# Designing a minibinder against a BspA family leucine-rich repeat protein

The target is a BspA family leucine-rich repeat surface protein from an uncultured Fibrobacter species.

Target sequence: MNFIDVSKITDMSDLFSDEDLSQFAGDISQWDVSRVADMSRMFENSQFNGDISKWNVSKVTNMWGMFSGSQFTGDLNKWKVSDGTDMEDAFMDSALEKMGKIPKWYKPKEDFFGGEYVPDYTKNMLI

Starting binder: MEELLLQIKLAMKEAPPEVQSQFRKIYKNYKSGKINIKEFIQQIEKLLKEYGDEEGYKKFKKIVQ

A model of the two together, with the target as the first chain:
């Protein structure tokens, strides 16, 4: 599917999350996603497991639930995700979560104070 | 059919909210079996012409040929 020109698209929310495309397995590794701002729920409950490691996601501001319930197991550690990106629930119930391989850049704001770390709150959330 | 559906959904992401709403109604009818694939394609074609998106319409015609 790399022949599809997506370079002008800014909203890819829920693109592969519905029943008809949740089984999608086409090659989209060469898509130019550099203008996309919204990837919320893009692969929610999806079987997609293609290579997206090279995507430029630096302008994405919303990754809410992006891989929630997803079977995706690829390596996203090379993605450069902006500090202000909403990534809440991005890997909830995902294959990556179950494997203990959530990307190192994943830092959801559990108590949303405008900062990334509230260590004492993290301990309290384990109760 | 995955290629066609993906390209239609991407085209709708660039459309005004009202056009996106009309697409969702047509798509729901297709998924529920109320219309077949031929009727779905025809209704999407009509939607793209009504919206006035000549580039999107031309891309759609290439896909269904």

All structures and binding effects described here are computed, and none has been measured.

## The first helix

The first design, E2M, comes out level with the starting binder in the prediction. Methionine lies against the target's Leu21 and Phe24 just as glutamate did, so removing the charge brings no evident gain. The starting sequence remains the baseline.

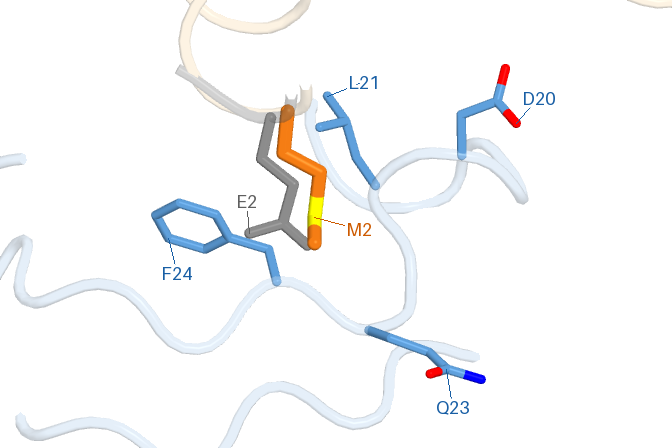
E2M beside target Leu21 and Phe24, with the old side chain gray, the new one orange and the target's residues blue. In every panel, a dashed line is a polar contact in that particular model; the discussion ignores those that don't recur across predictions.

E2M+K13R is also expected to make little difference. Met2 now reaches the target's Gln23 as well. Arg13 keeps lysine's salt bridges to target Asp11 and Asp14, and trades a hydrogen bond with the Ser13 side chain for one with the Asp11 backbone. Neither change is kept.

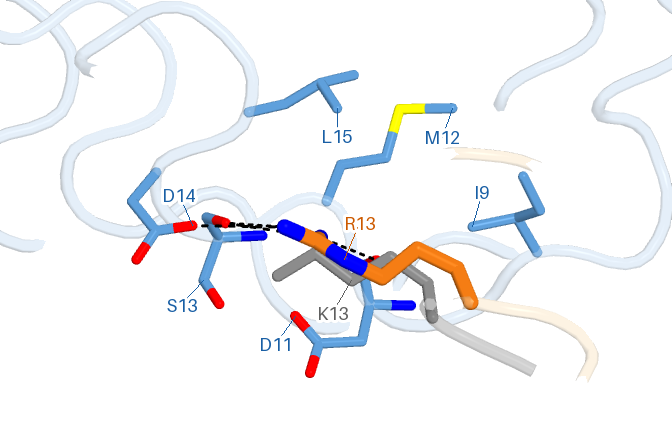
K13R near target Asp11, Ser13 and Asp14.

E3Q+L5I+L6F+Q7A falls far behind in the prediction, with no reliable placement on the target. The original Leu6 sits among the target's Met1, Ile4, Leu15, Phe16, Phe24 and Trp31. A rigid ring may fit that hydrophobic pocket poorly, but the other changes also alter contacting residues and could share the blame.

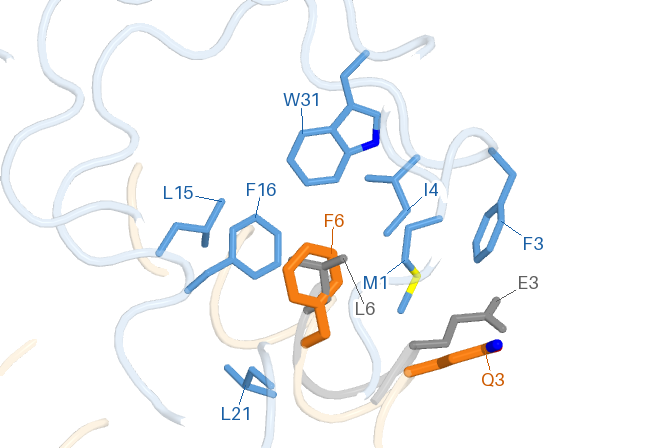
L6F and E3Q with target residues including Met1, Leu15, Phe16 and Trp31.

## The fourth helix and the edges of the pocket

K59Q+K62V leaves the predicted binding about where it was. Neither position, both on the binder's fourth helix, touches the target consistently before or after, and the baseline stands.

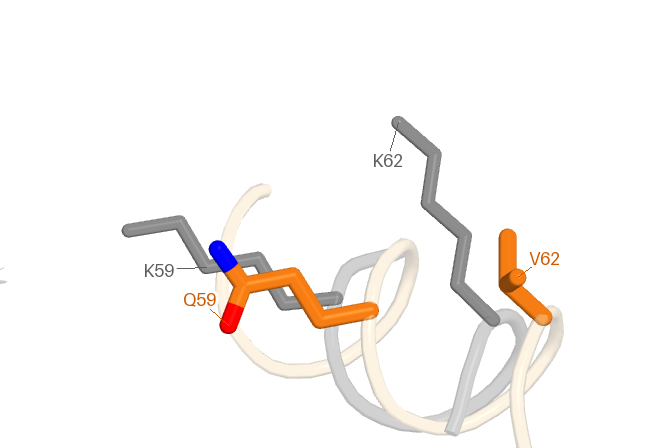
K59Q and K62V, with the old binder laid onto the new pose and no target residue close enough to draw.

E2M+K9Y+A11L+E14I comes out far ahead in the prediction. Tyr9 gives up lysine's salt bridge to target Asp18 and hydrogen bond to the Leu15 backbone, and rests against Asp18 and Leu21. Leu11 reaches target Ile4, which alanine did not, while Ile14 gives target Ile9 a nonpolar partner in place of glutamate. Elsewhere, binder Lys31 picks up a salt bridge to target Asp20.

Broader hydrophobic coverage is a plausible explanation, though no single change can be credited, and E2M was neutral alone. All four enter the new baseline.

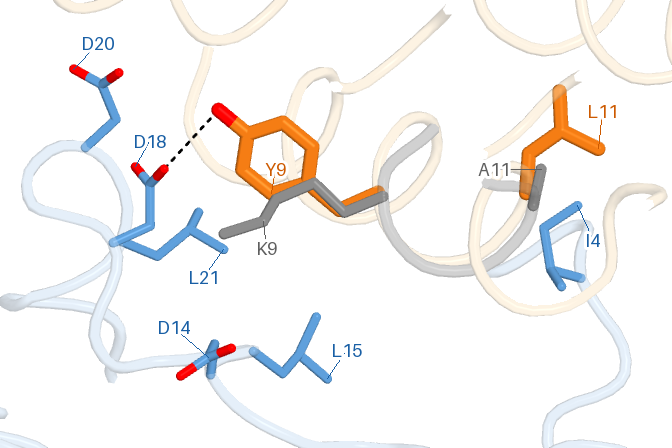
K9Y and A11L near target Ile4, Asp18 and Leu21.

I14A+Y30V+K62M+I63L is expected to hurt, and is set aside. Alanine at binder position 14 no longer reaches target Ile9, and Leu63 loses isoleucine's packing against target Phe3 and Ile4. The glancing contacts of binder Tyr30 and Lys62 disappear too. Lost nonpolar contact probably matters, though the cost cannot be assigned to one site.

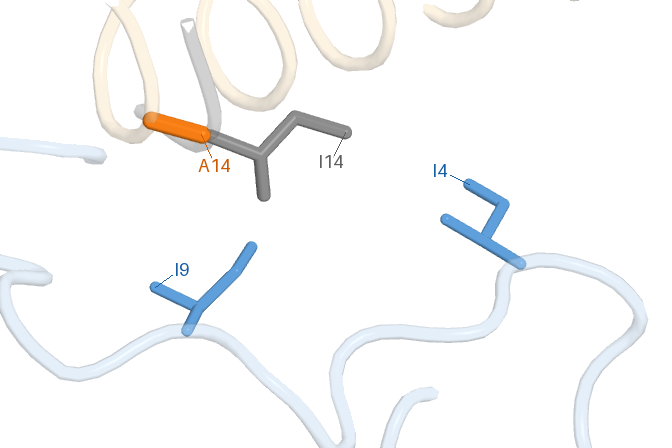
I14A beside target Ile4 and Ile9.

With L5R+L6V+Y9M+I63V, the design drops far behind in the prediction and has no dependable bound pose. Valine shortens the side chains at binder positions 6 and 63, and methionine removes the ring lying over target Asp18 and Leu21. Underfilled packing could explain the loss, and any attraction between the new Arg5 and target Asp20 does not rescue it.

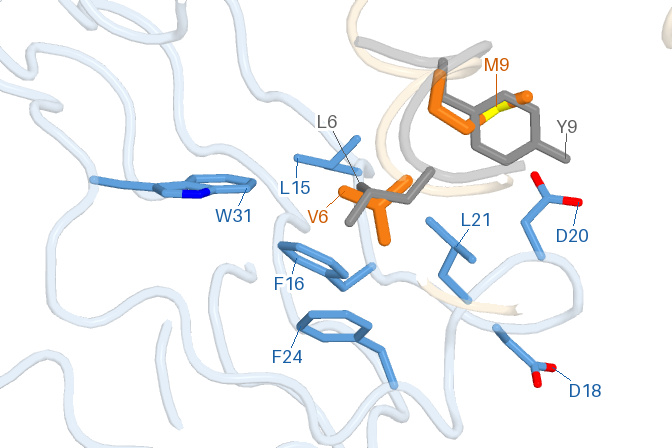
L6V and Y9M with target residues including Phe16, Asp18, Leu21 and Trp31.

K62V on its own is expected to hurt badly. Valine packs against target Phe3, which lysine only grazed, and binder Tyr9 gains contact with target Leu15, so the contacts do not explain the result. The same change was tolerated alongside K59Q in the starting binder, a reminder that context can matter. Lys62 stays.

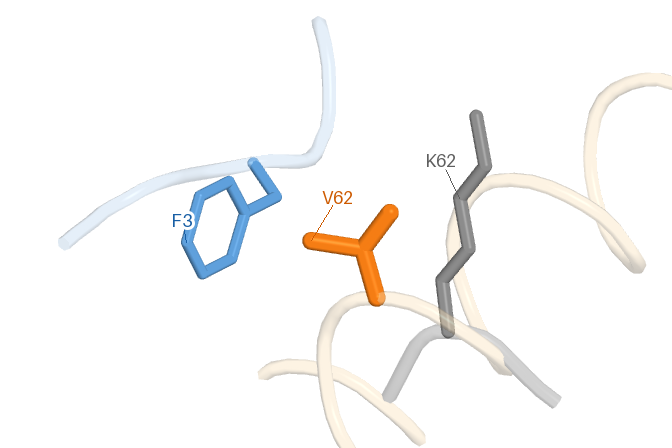
K62V next to target Phe3.

## The acidic loops and the target's N-terminus

K13R, this time alone, comes out ahead in the prediction and joins the baseline. Like lysine, arginine packs on target Ile9 and hydrogen-bonds to the Ser13 backbone, but it also bonds to the Asp11 backbone. The salt bridge to Asp11 is absent here, although later models show Arg13 pairing with both Asp11 and Asp14.

The guanidinium group can donate hydrogen bonds in several directions, which may suit this loop. Arginine made a similar backbone bond in the earlier neutral design, however, so the benefit seems to depend on the surrounding binder sequence.

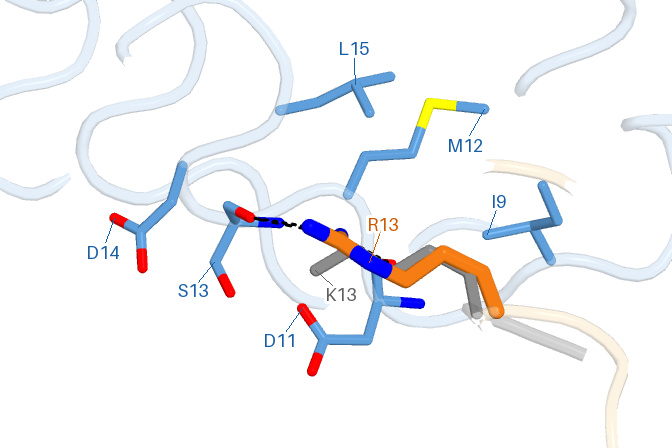
K13R with the target loop from Asp11 to Leu15.

E3F+Y27K is expected to help, and both changes are carried forward. The binder's Phe3 settles against target Met1, which glutamate only brushed. On the second helix, Lys27 replaces tyrosine's hydrogen bond and packing with a salt bridge to target Asp18. Binder Tyr9 also gains a hydrogen bond to target Asp20. Each change suits its partner chemically, but their contributions cannot be separated.

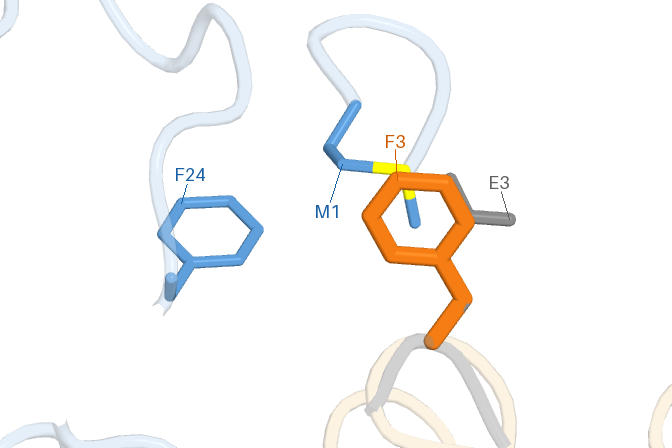
E3F beside target Met1 and Phe24.

Q7L lands far behind the baseline in the prediction. Glutamine lightly touches target Phe3 and Ile4, and leucine only skims Ile4. That small difference hardly accounts for so large a loss, but extra hydrophobicity brings no reward here.

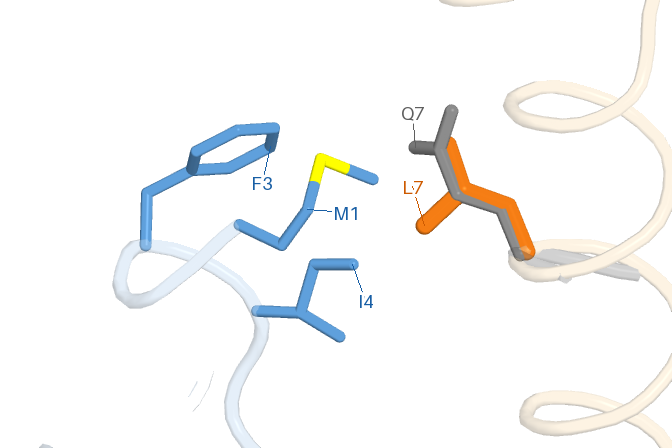
Q7L near target Met1, Phe3 and Ile4.

## The hydrophobic pocket and its polar rim

L6F alone is expected to hurt, though the binder still docks. Phenylalanine keeps contact with target Phe16, Leu21, Phe24 and Trp31 but loses Leu15, while binder Leu10 loses Ile9 and Leu15, and binder Arg13 loses its salt bridge to Asp11. The larger ring seems to disturb how its neighbors sit, so leucine is retained.

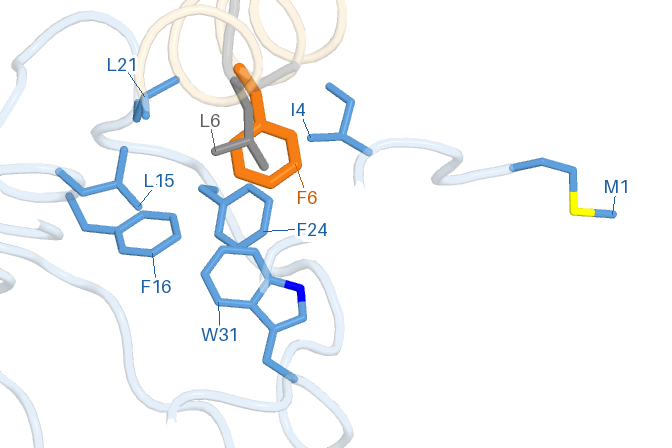
L6F among target Leu15, Phe16, Leu21, Phe24 and Trp31.

Y9N+L10E+R13K+Y30Q comes out far behind, and the prediction finds no convincing complex. Binder Leu10 normally nestles among target Ile4, Val6, Ile9, Leu15 and Trp31. Burying a carboxylate there should be costly, especially on an already acidic target, although the ring at position 9 and the arginine at 13 are removed at the same time.

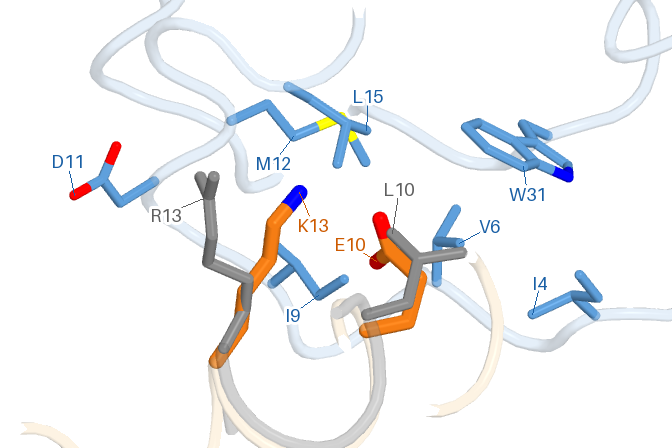
R13K and L10E near target Ile9, Asp11 and Trp31, with the variant laid onto the earlier design's pose.

A large loss is also predicted for L10F+R13L, again without a trustworthy pose. Phenylalanine may crowd the space that Leu10 fills, and a leucine at 13 can offer neither charge nor side-chain hydrogen bonds to the target's Asp11 loop. Either could be responsible.

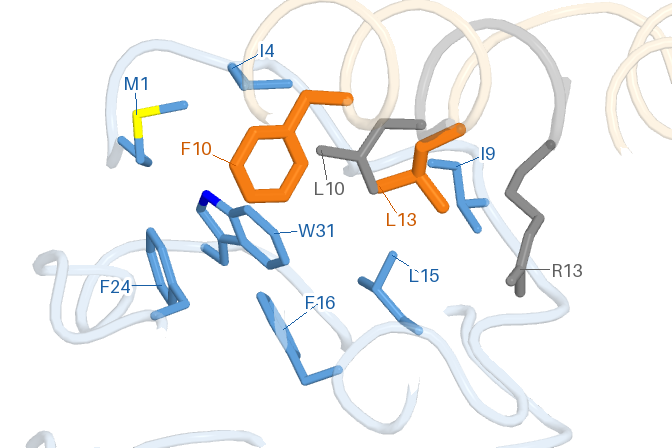
L10F and R13L with target residues including Ile4, Ile9, Leu15 and Trp31.

L5Y+R13H+K27Q+K31Y is expected to hurt severely, leaving the binder's position uncertain. It replaces the basic residues that pair with target Asp11, Asp14, Asp18 and Asp20, and histidine, shorter and mostly uncharged, is a doubtful substitute for arginine. Lost charge complementarity is the likely reason, though the bulkier Tyr5 may contribute.

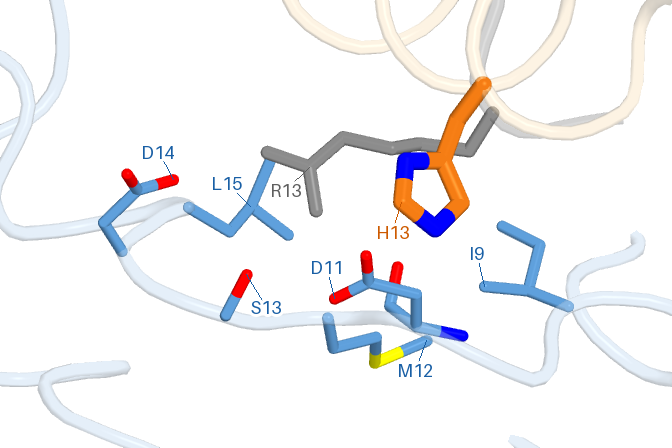
R13H near target Asp11, Ser13 and Asp14, with the variant laid onto the earlier design's pose.

Y9H+R13L trails far behind in the prediction, but keeps a pose that can be inspected. His9 still touches target Leu21 while losing Asp18 and the hydrogen bond to Asp20. Leu13 holds on to target Ile9 but loses all of arginine's salt bridges and backbone bonds. Together, these suggest that nonpolar contact alone is not enough at this rim.

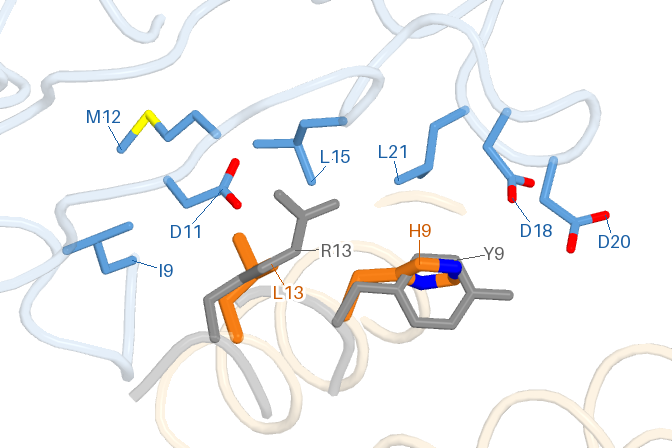
R13L and Y9H near target Ile9, Asp11, Asp18 and Leu21.

F3M+K31G is expected to hurt. Methionine at binder position 3 leaves target Met1 and only grazes Phe24. Glycine forfeits Lys31's salt bridges to target Asp18 and Asp20, and may also loosen the second helix. The baseline is unchanged.

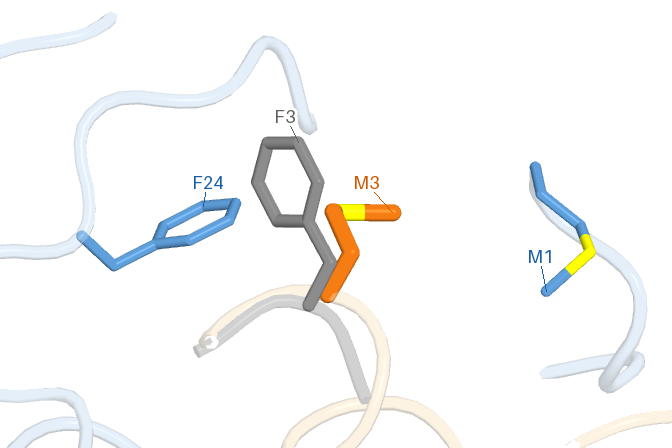
F3M beside target Met1 and Phe24.

L6H+Q7R+Y9I+K31Q comes out far behind in the prediction, with no credible docking arrangement. It puts a polar ring at the position that fills the hydrophobic pocket, and removes both Tyr9's hydroxyl and Lys31's charge from beside target Asp20. Any of these, or the replacement of Gln7, could contribute.

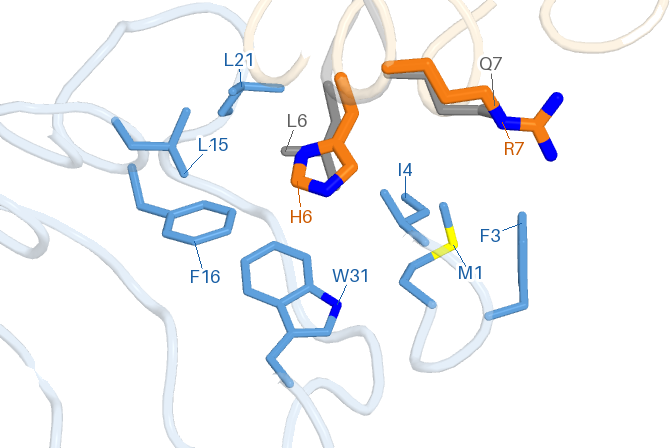
L6H and Q7R near target Ile4, Leu15, Phe16 and Trp31, with the variant laid onto the earlier design's pose.

## The whole interface

The best design carries E2M+E3F+K9Y+A11L+K13R+E14I+Y27K. It comes out far ahead of the starting binder in the prediction, and its interface is modelled with confidence.

Final binder: MMFLLLQIYLLMRIAPPEVQSQFRKIKKNYKSGKINIKEFIQQIEKLLKEYGDEEGYKKFKKIVQ

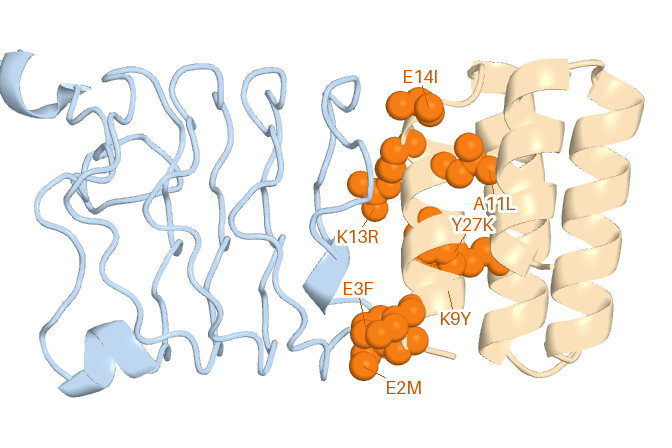
The final complex, with the target pale blue, the binder pale orange and side chains that differ from the start as orange spheres.

The predictions favor a binder that lays a hydrophobic helix face into the patch around the target's Ile9, Leu15, Phe16, Leu21, Phe24 and Trp31. Leucines at binder positions 6 and 10 form its center. Every design replacing either falls behind, although only L6F is tested alone. Around them, the favored set has phenylalanine at 3 against target Met1, tyrosine at 9 over Asp18 and Leu21, leucine at 11 and isoleucine at 14 against Ile9. Position 2 seems less demanding.

At the acidic rim, the predictions favor long, positively charged side chains: arginine at binder position 13 for the target's Asp11 to Asp14 loop, and lysines at 27 and 31 for Asp18 and Asp20. They argue against bulky or polar replacements for the central leucines and against stripping the rim of its positive charge. They also favor keeping binder Gln7 and Lys62, where hydrophobic replacements carry large predicted costs despite the faint contacts those residues make.